User: The target is ORF060, from Bacilli.

Target sequence: MDTNKLKSKLVYNKIDPSTLLDSLKEKGINISKSSYYKRMRGEVEFSLSEIRSIADILELTPEEIMDIFFN

Starting antibody Fv, numbered sequentially along each chain: VH: EVKLEESGGGLVQPGGSMKLSCAASGFRFGLRFLDWVRQSPEKGLEWVAEIKIKKDNYATNYAESVKGRFTISRDDSRSVVYLQMNNLKPEDTGIYYCTGRPYEYWGQGTTLTVSS VL: DIVLTQSPASLAVSLGQRATISCRASESVIKEGFDMLNWFQQKAGQPPKFLIYAASILNSGVPARFSGSGSGTDFSLIIHPVEEDDTAVYFCQQDASDTTTFGGGTKLEIK

In silico complex, binder last:
């Protein structure tokens, strides 16, 4: 996972962690703040359902999904 | 597909008023800060106003040159952003775009001409 | 406000060569660990097109011949090799402060 590209996408879209986690919760995905930061540090991988939901929230293209999560 | 469509521009005399609208679709409107940016030959691209999201109580910011005269607002249920412009000046003349940060999507703009 | 100064104001570059456009900020544009400096392309009669964010990250669909570099206050947009379709005005923009600002633009002509 390219953590810098993901973080850049969040910062430039003005989506802070609380907004992202709230949006994920609305999609039925519950990630604690600490678990989120473990994923952002690369200590835990995002699941496929988490990746799909993040991509939907950030409106990522298939190319961006591949560049960020599957490089 | 993302669409942004500005409307409401036209010719107006100095001191007049005009309201711009921007209809948006194809993206998560309620998750995006929305901005008006204008462009003129004299000043180039110039940010005008920003409105934040529901979580931020729809807080607004304005360029100093328009503060007190312009009001940005949004209707998330209709996916529309507005710009109410009062006490218009010749230097407000330009093409007005609606967009969000980081300005990934732009409409075609609507032209405002403020001339006596 | 953070003033962005672009240079040159215009340049003409032969097809296939390198174009370099500079943007200097009056103060650092680093926020939350990122250079909040973007690049846009605007062709005649069209709205701006988003090219690069975070100084060096290409937006989706932007050709690899575009690149960005720099940090803090000094930034460059590089186009190599230039193609005829690259005829446009190029703007830098900062989003580090509550009052975002744009550079004055650089007109690129091919040949």
């Amino acid at each position: 996972m390219d953590t810098n590209k993901l973080k850049s996408k969040l910062v430039y879209n003005k989506i802070d962690p609380s907004t992202l986690l709230d949006s994920l919760k609305e999609k039925g995905i519950n990630i604690s703040k600490s678990s989120y930061y473990k994923r952002m540090r690369g200590e835990v991988e995002f699941s496929l359902s988490e990746i799909r939901s993040i991509a939907d929230i950030l409106e990522l293209t298939p190319e961006e999904i591949m560049d960020i999560f599957f490089n | 597909e993302v669409k942004l469509e500005e409307s409401g521009g036209g010719l107006v005399q100095p001191g007049g008023s005009m309201k711009l609208s921007c209809a948006a679709s194809g993206f998560r409107f309620g998750l995006r800060f929305l901005d008006w940016v204008r462009q003129s030959p004299e000043k180039g691209l110039e940010w005008v106003a920003e409105i934040k999201i529901k979580k931020d109580n729809y807080a607004t910011n304005y360029a100093e040159s328009v503060k007190g005269r312009f009001t940005i607002s949004r209707d998330d249920s209709r996916s529309v952003v507005y710009l109410q412009m009062n006490n218009l000046k010749p230097e407000d003349t330009g093409i007005y775009y609606c967009t969000g940060r980081p300005y990934e999507y732009w409409g075609q703009g609507t032209t405002l001409t403020v001339s006596s | 406000d953070i003033v962005l100064t672009q240079s040159p104001a215009s340049l003409a570059v032969s097809l296939g060569q390198r174009a370099t456009i500079s943007c200097r900020a009056s103060e650092s544009v680093i926020k939350e660990g990122f250079d909040m400096l973007n690049w846009f392309q605007q062709k005649a009669g069209q709205p701006p097109k988003f090219l690069i964010y975070a100084a060096s990250i290409l937006n989706s669909g932007v050709p690899a011949r575009f690149s960005g570099s720099g940090s803090g206050t000094d930034f460059s947009l590089i186009i190599h090799p230039v193609e005829e379709d690259d005829t446009a005005v190029y703007f830098c923009q900062q989003d580090a402060s509550d009052t975002t600002t744009f550079g004055g633009g650089t007109k690129l002509e091919i040949k």

Every structure and binding outcome discussed here is a computed prediction, not a measurement.

In the first round, heavy-chain R32 hydrogen-bonds to target N13 and forms a salt bridge with E59, while light-chain M36 rests on target V11 and Y12. Does R32F+M36Q bind less well than the starting design, our reference?

Reply: Yes, less well, by prediction. The complex cannot be placed reliably, so the new contacts are unknown. Phenylalanine cannot replace arginine's charge or hydrogen bonds, a plausible cause, though this round cannot separate the mutations.

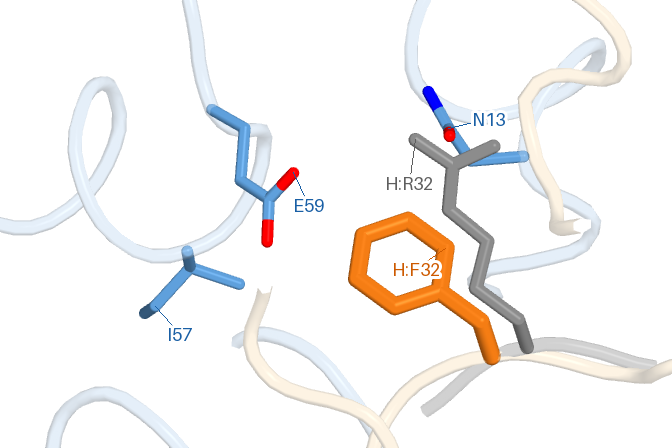
Heavy-chain R32F near target N13, I57 and E59, with the old side chain gray, the new one orange and target residues blue. Each close-up shows one of several predicted models, with close polar atoms joined by dashes; some don't hold up in repeat predictions, and the text doesn't count them.

User: Heavy-chain L31 grazes the target around T19, S23 and I57, and the backbone of light-chain L37 hydrogen-bonds to target Y12. Is L31F+L37F an upgrade?

Reply: No, it's a predicted downgrade, again without a trustworthy binding arrangement. The bulkier rings may crowd their loops, but no contacts are available to confirm that.

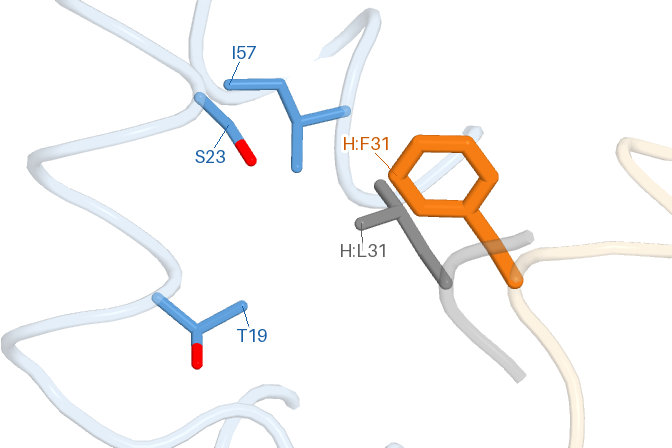
Heavy-chain L31F with target T19, S23 and I57.

User: Heavy-chain R28 forms a salt bridge with target D56 and touches I57 and E59, near the like-charged K27. Heavy-chain F33 lies against target K14. How does R28Q+F33L fare?

Reply: About equally in the model, so the reference stays. Q28 loses the salt bridge but keeps the packing and backbone hydrogen bond with target E59, and L33 still meets K14. Relief from repulsion may offset the lost bridge.

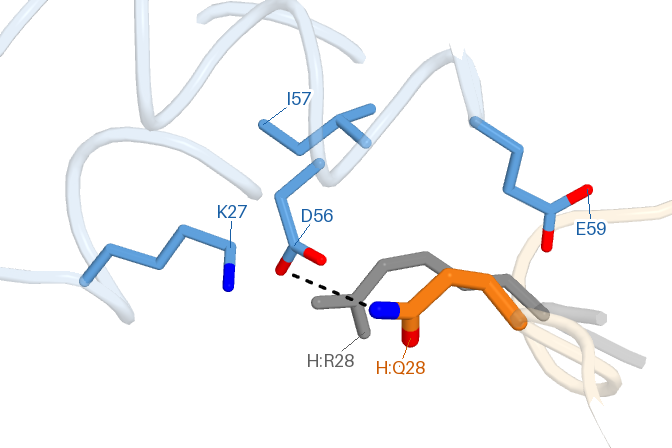
Heavy-chain R28Q with target K27, D56, I57 and E59.

User: In heavy-chain CDR-H3, P102 sits against target Y12 and N13, and E104 is near target E64. Does P102S+E104L weaken binding?

Reply: No, it is predicted to strengthen it, and this becomes the reference. S102 packs and hydrogen-bonds with target Y12, L104 only brushes Y12, and heavy-chain E50 gains a salt bridge to target K14. Removing an acid from beside another acid may help, as may freeing the backbone from proline, but neither mutation is isolated.

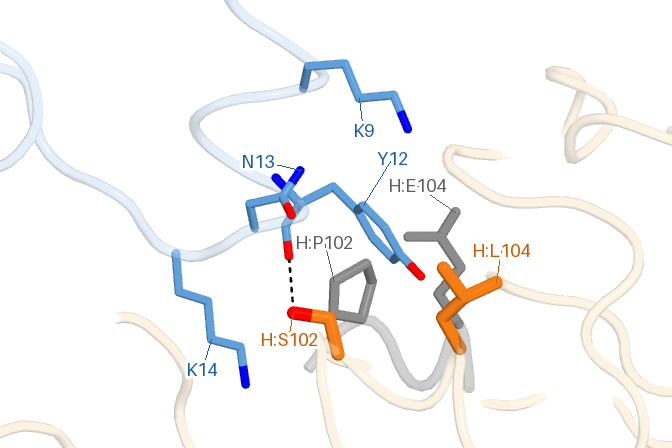
Heavy-chain P102S+E104L with target K9, Y12, N13 and K14.

User: Heavy-chain R101 now hydrogen-bonds to target N13 and the backbone of L58 and E59, close to the positive K9. Would R101K be a gain or a loss?

Reply: A predicted gain, and it is carried forward. K101 keeps the bonds to the target backbone, drops the one to N13 and no longer sits close to K9. Lysine's compact charged tip probably serves those backbone carbonyls with less repulsion.

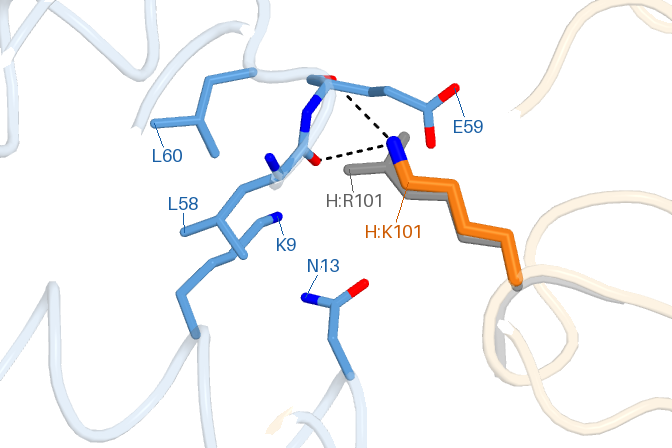
Heavy-chain R101K with target K9, N13, L58, E59 and L60.

User: Heavy-chain R32 currently bonds to the target's L58 backbone and E59 side chain, and light-chain M36 touches target V11. Does R32V+M36D loosen the hold on the target?

Reply: Yes, the modelled hold is far weaker, with no dependable placement of the complex. Valine lacks arginine's reach and charge, and aspartate may be poorly suited beside the nonpolar target V11. Either could be responsible.

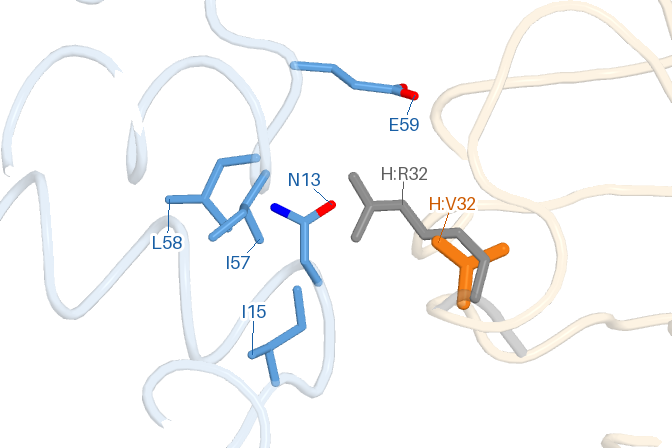
Heavy-chain R32V with target N13, I15, I57, L58 and E59.

User: Heavy-chain S102 packs and hydrogen-bonds with target Y12. Does S102A bind less well than the reference?

Reply: No, it is expected to bind just as well, and serine stays. A102 makes only glancing contact with target Y12 and N13. Serine's hydrogen bonds thus seem dispensable, and being small may matter more.

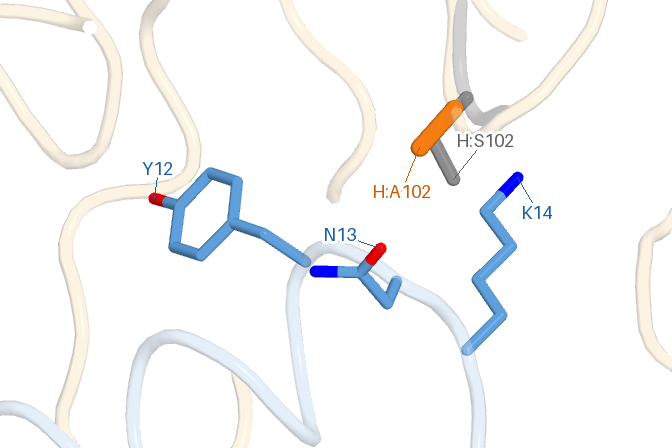
Heavy-chain S102A with target Y12, N13 and K14.

User: Heavy-chain K55, in CDR-H2, contacts target S18 and T19 and forms a salt bridge with D22. Is K55H an upgrade?

Reply: No, it's a sideways move in the predictions, so lysine remains. H55 hydrogen-bonds to target S18, T19 and D22, which apparently makes up for the salt bridge on this polar helix.

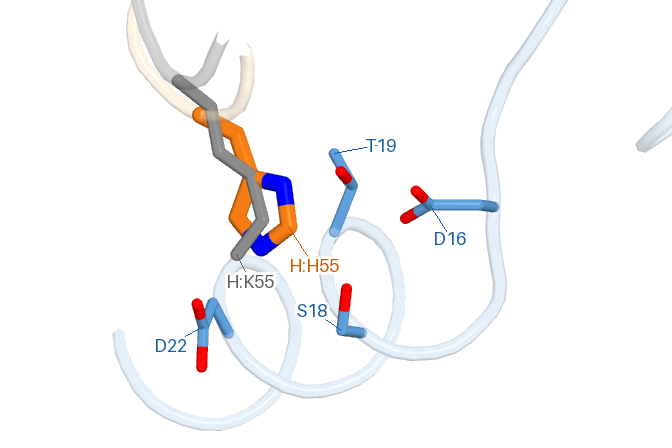
Heavy-chain K55H with target D16, S18, T19 and D22.

User: Heavy-chain R28 still pairs with target D56 near K27, while light-chain I57, in CDR-L2, hardly reaches target S8. How does R28Y+I57R fare?

Reply: It fares better in the model and becomes the reference. Y28 hydrogen-bonds to target D56 and keeps hold of E59 without the repulsion from K27. Light-chain R57 lies along target K5 and S8 and hydrogen-bonds to S8. Its longer, polar side chain plausibly extends the interface, though the credit cannot be divided.

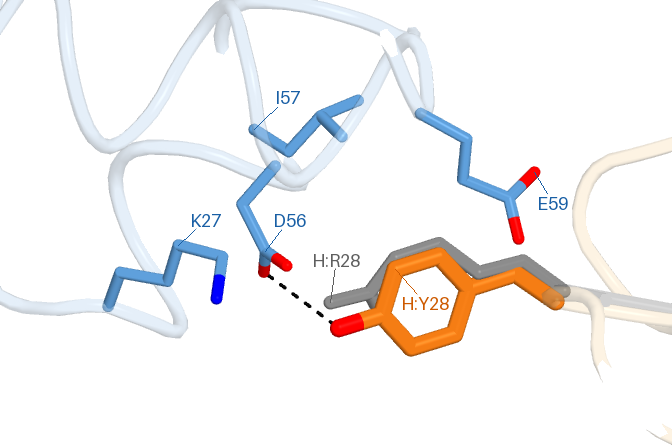
Heavy-chain R28Y with target K27, D56, I57 and E59.

User: Heavy-chain G26 skims target E59, and light-chain E32 leans on target V11. Does G26A+E32D weaken binding?

Reply: Yes, by prediction it does, so both are dropped. D32 still meets target V11, but A26 has no lasting contact. Heavy-chain Y28 and R32 lose hydrogen bonds with target E59 and L58, respectively. Replacing the flexible glycine may reshape CDR-H1, although the shorter acid could also contribute.

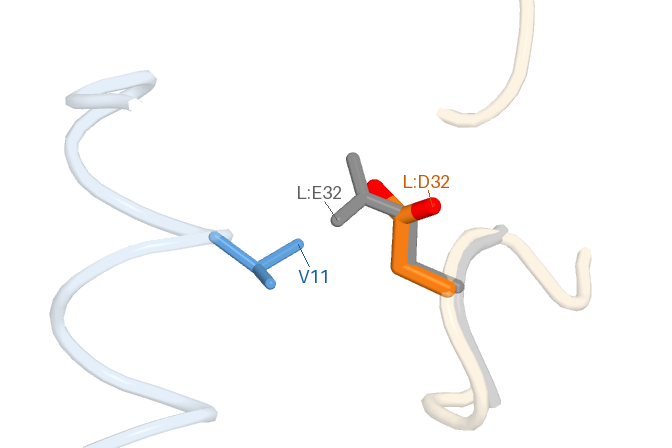
Light-chain E32D with target V11.

User: Light-chain F34 covers target N4, K7, S8 and V11, and the light-chain framework residue Y53 lies against target K9 and Y12. Would F34H+Y53S be a gain or a loss?

Reply: A predicted loss, and the reference stands. H34 retains only target S8 and V11, and S53 falls out of steady contact. Nearby light-chain residues pick up contacts with Y12, but these apparently cannot replace broad aromatic coverage of the helix.

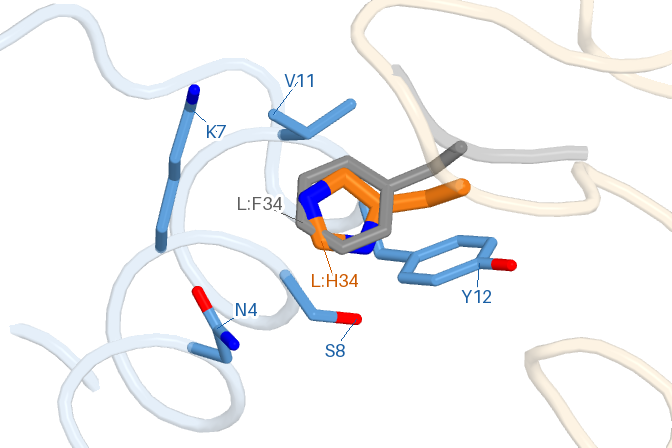
Light-chain F34H with target N4, K7, S8, V11 and Y12.

User: Heavy-chain Y28 hydrogen-bonds to target D56 and, through its backbone, to E59, packing against both. Does Y28K loosen the hold?

Reply: No, the computed hold is about the same, so tyrosine stays. K28 forms a salt bridge with target D56 and preserves the E59 contacts. A charge pair and a neutral hydrogen bond seem to serve similarly here.

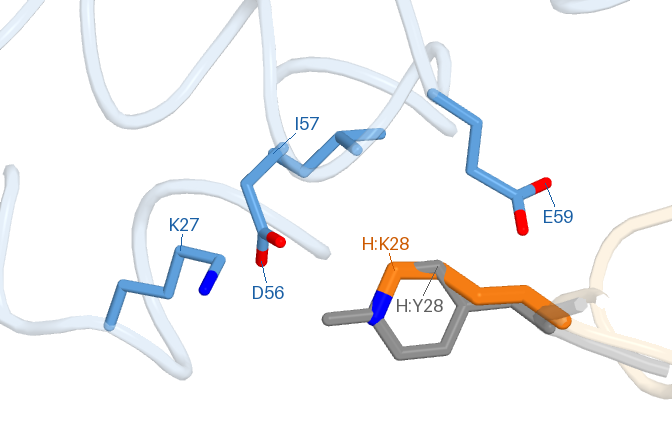
Heavy-chain Y28K with target K27, D56, I57 and E59.

User: Heavy-chain R32 bonds to the target backbone at I57 and L58 and pairs with E59. Light-chain E32 touches target V11. Does R32Y+E32S bind less well?

Reply: Yes, less well in the model. Heavy-chain Y32 rests on target N13 and I15 and bonds to the I57 backbone, but the salt bridge is gone. Light-chain S32 still touches V11. Each variant lacking this arginine ranks lower, suggesting its charge matters, though each carries a second mutation.

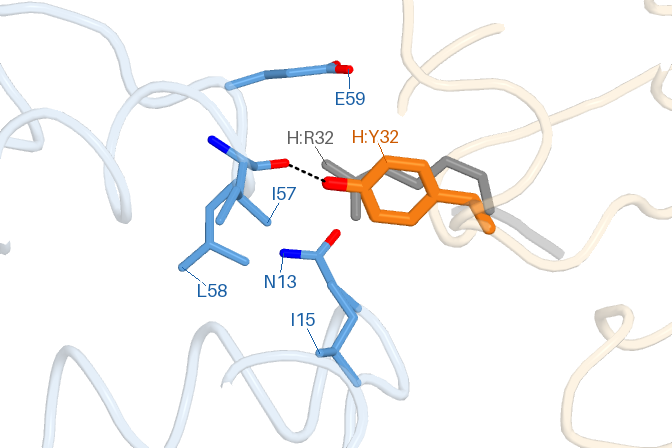
Heavy-chain R32Y with target N13, I15, I57, L58 and E59.

User: Heavy-chain Y28 contacts target D56 and E59, and light-chain R57 contacts target K5 and hydrogen-bonds to S8. Is Y28W+R57W an upgrade?

Reply: No, it's a predicted downgrade. W28 keeps the E59 contacts but bonds to target D56 only at its backbone. W57 spreads over target N4, K5 and S8 without the hydrogen bond. Large rings may suit these polar patches poorly, and the tolerance of heavy-chain position 28 so far points tentatively to the light-chain mutation.

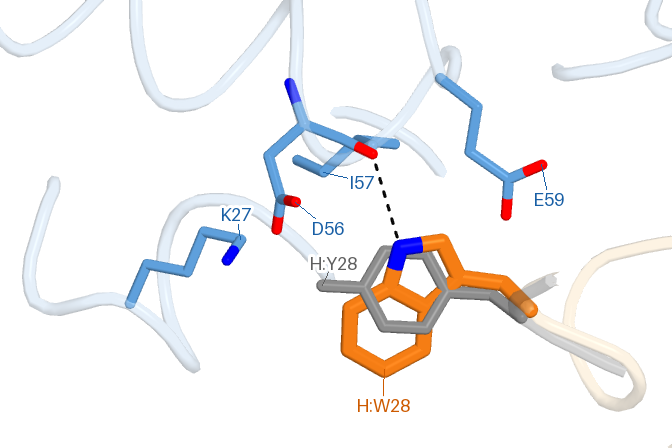
Heavy-chain Y28W with target K27, D56, I57 and E59.

User: With heavy-chain Y28 on target D56 and E59, and heavy-chain L104 just brushing target Y12, how does Y28N+L104Q fare?

Reply: About equally by prediction, leaving the reference unchanged. N28 hydrogen-bonds to target E59 and the backbone of D56 and I57, while Q104 settles against Y12. Position 104 evidently need not be hydrophobic, which fits the idea that shedding its negative charge helps.

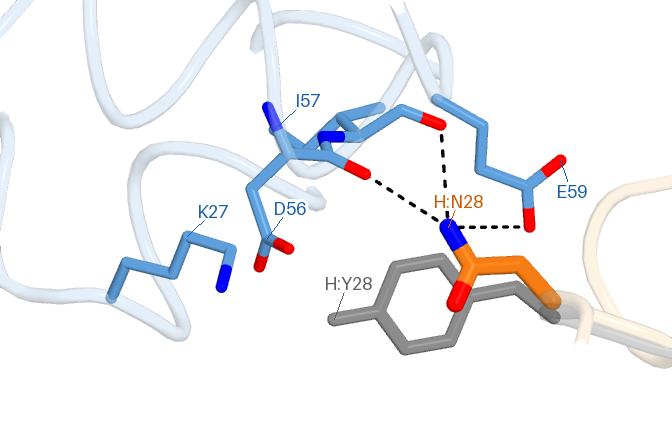
Heavy-chain Y28N with target K27, D56, I57 and E59.

User: Heavy-chain Y28 has those same contacts, and light-chain M36 rests on target V11. Does Y28K+M36Q weaken binding?

Reply: No, it strengthens predicted binding, and both mutations enter the reference. K28 pairs with target D56 and lies against I57 and E59, while Q36 only grazes V11 and Y12. Since Y28K alone is neutral, M36Q appears to make the difference, at least alongside K28, though its contacts don't explain why. This also casts more suspicion on heavy-chain R32F in the first round.

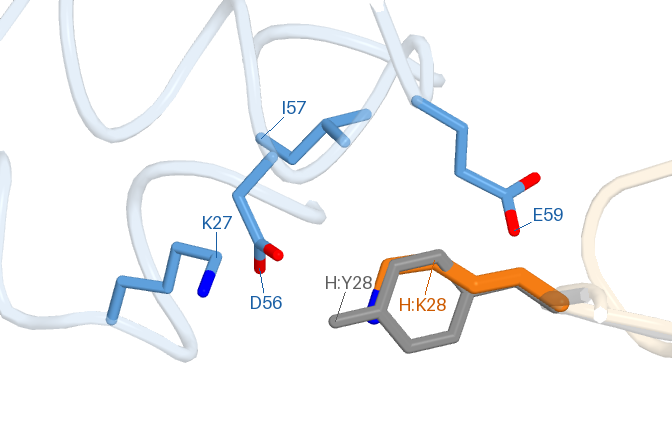
Heavy-chain Y28K with target K27, D56, I57 and E59.

User: Heavy-chain S102 still packs and hydrogen-bonds with target Y12. Would S102N be a gain or a loss?

Reply: A predicted loss, so serine stays. N102 keeps the Y12 contacts and also reaches target K14, so lost contacts don't account for it. Given that alanine is tolerated, asparagine may be too large for this spot.

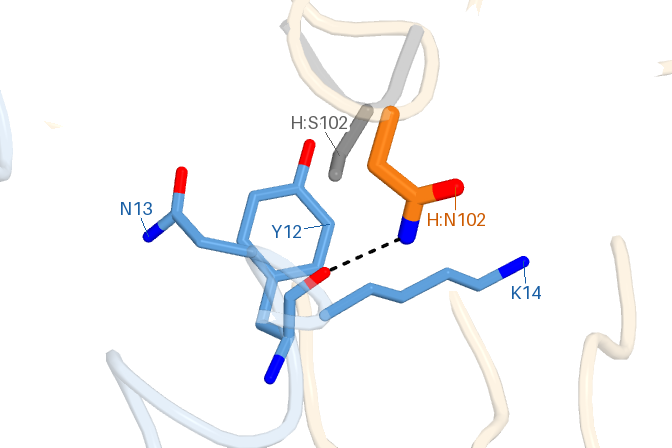
Heavy-chain S102N with target Y12, N13 and K14.

User: Which design is best overall, and what does this target want from a binder?

Reply: The best carries heavy-chain R28K+R101K+P102S+E104L and light-chain M36Q+I57R. It is predicted to bind far better than the starting design, with a confidently modelled interface.

Final sequence: VH: EVKLEESGGGLVQPGGSMKLSCAASGFKFGLRFLDWVRQSPEKGLEWVAEIKIKKDNYATNYAESVKGRFTISRDDSRSVVYLQMNNLKPEDTGIYYCTGKSYLYWGQGTTLTVSS VL: DIVLTQSPASLAVSLGQRATISCRASESVIKEGFDQLNWFQQKAGQPPKFLIYAASRLNSGVPARFSGSGSGTDFSLIIHPVEEDDTAVYFCQQDASDTTTFGGGTKLEIK

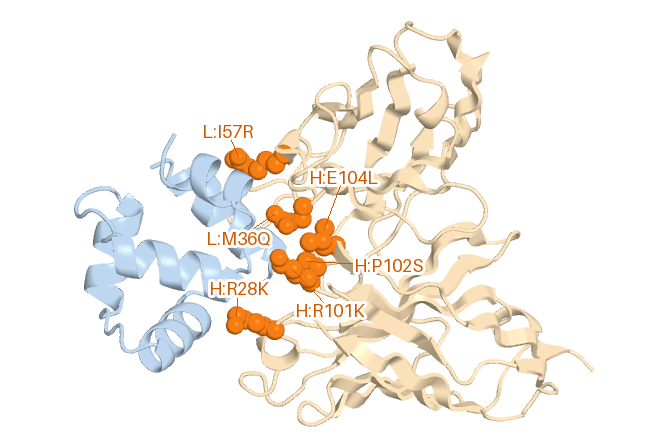
The whole final complex, with the target pale blue, the binder pale orange and side chains that differ from the start as orange spheres.

Around target L58 and E59, the predictions favor positive hydrogen-bond donors: arginine at heavy-chain 32 and lysine at heavy-chain 101. Heavy-chain 28 is more forgiving, probably because its backbone bond to target E59 persists across side chains. Target K14 is met by acids, heavy-chain E50 and light-chain D95, while the helix bearing S18 and D22 accepts lysine or histidine at heavy-chain 55.

Along the target helix from K5 to Y12, they favor keeping light-chain F34 and Y53, with a long polar side chain at light-chain 57 and glutamine at light-chain 36. Beside target Y12, heavy-chain 102 does best as serine or alanine, and heavy-chain 104 as an uncharged residue.

They argue against asparagine at heavy-chain 102. Less certainly, because the mutations come in pairs, they also argue against replacing heavy-chain R32 or G26, shortening light-chain E32, putting an acid at light-chain 36, or adding bulky rings at heavy-chain 31 or light-chain 37 and 57.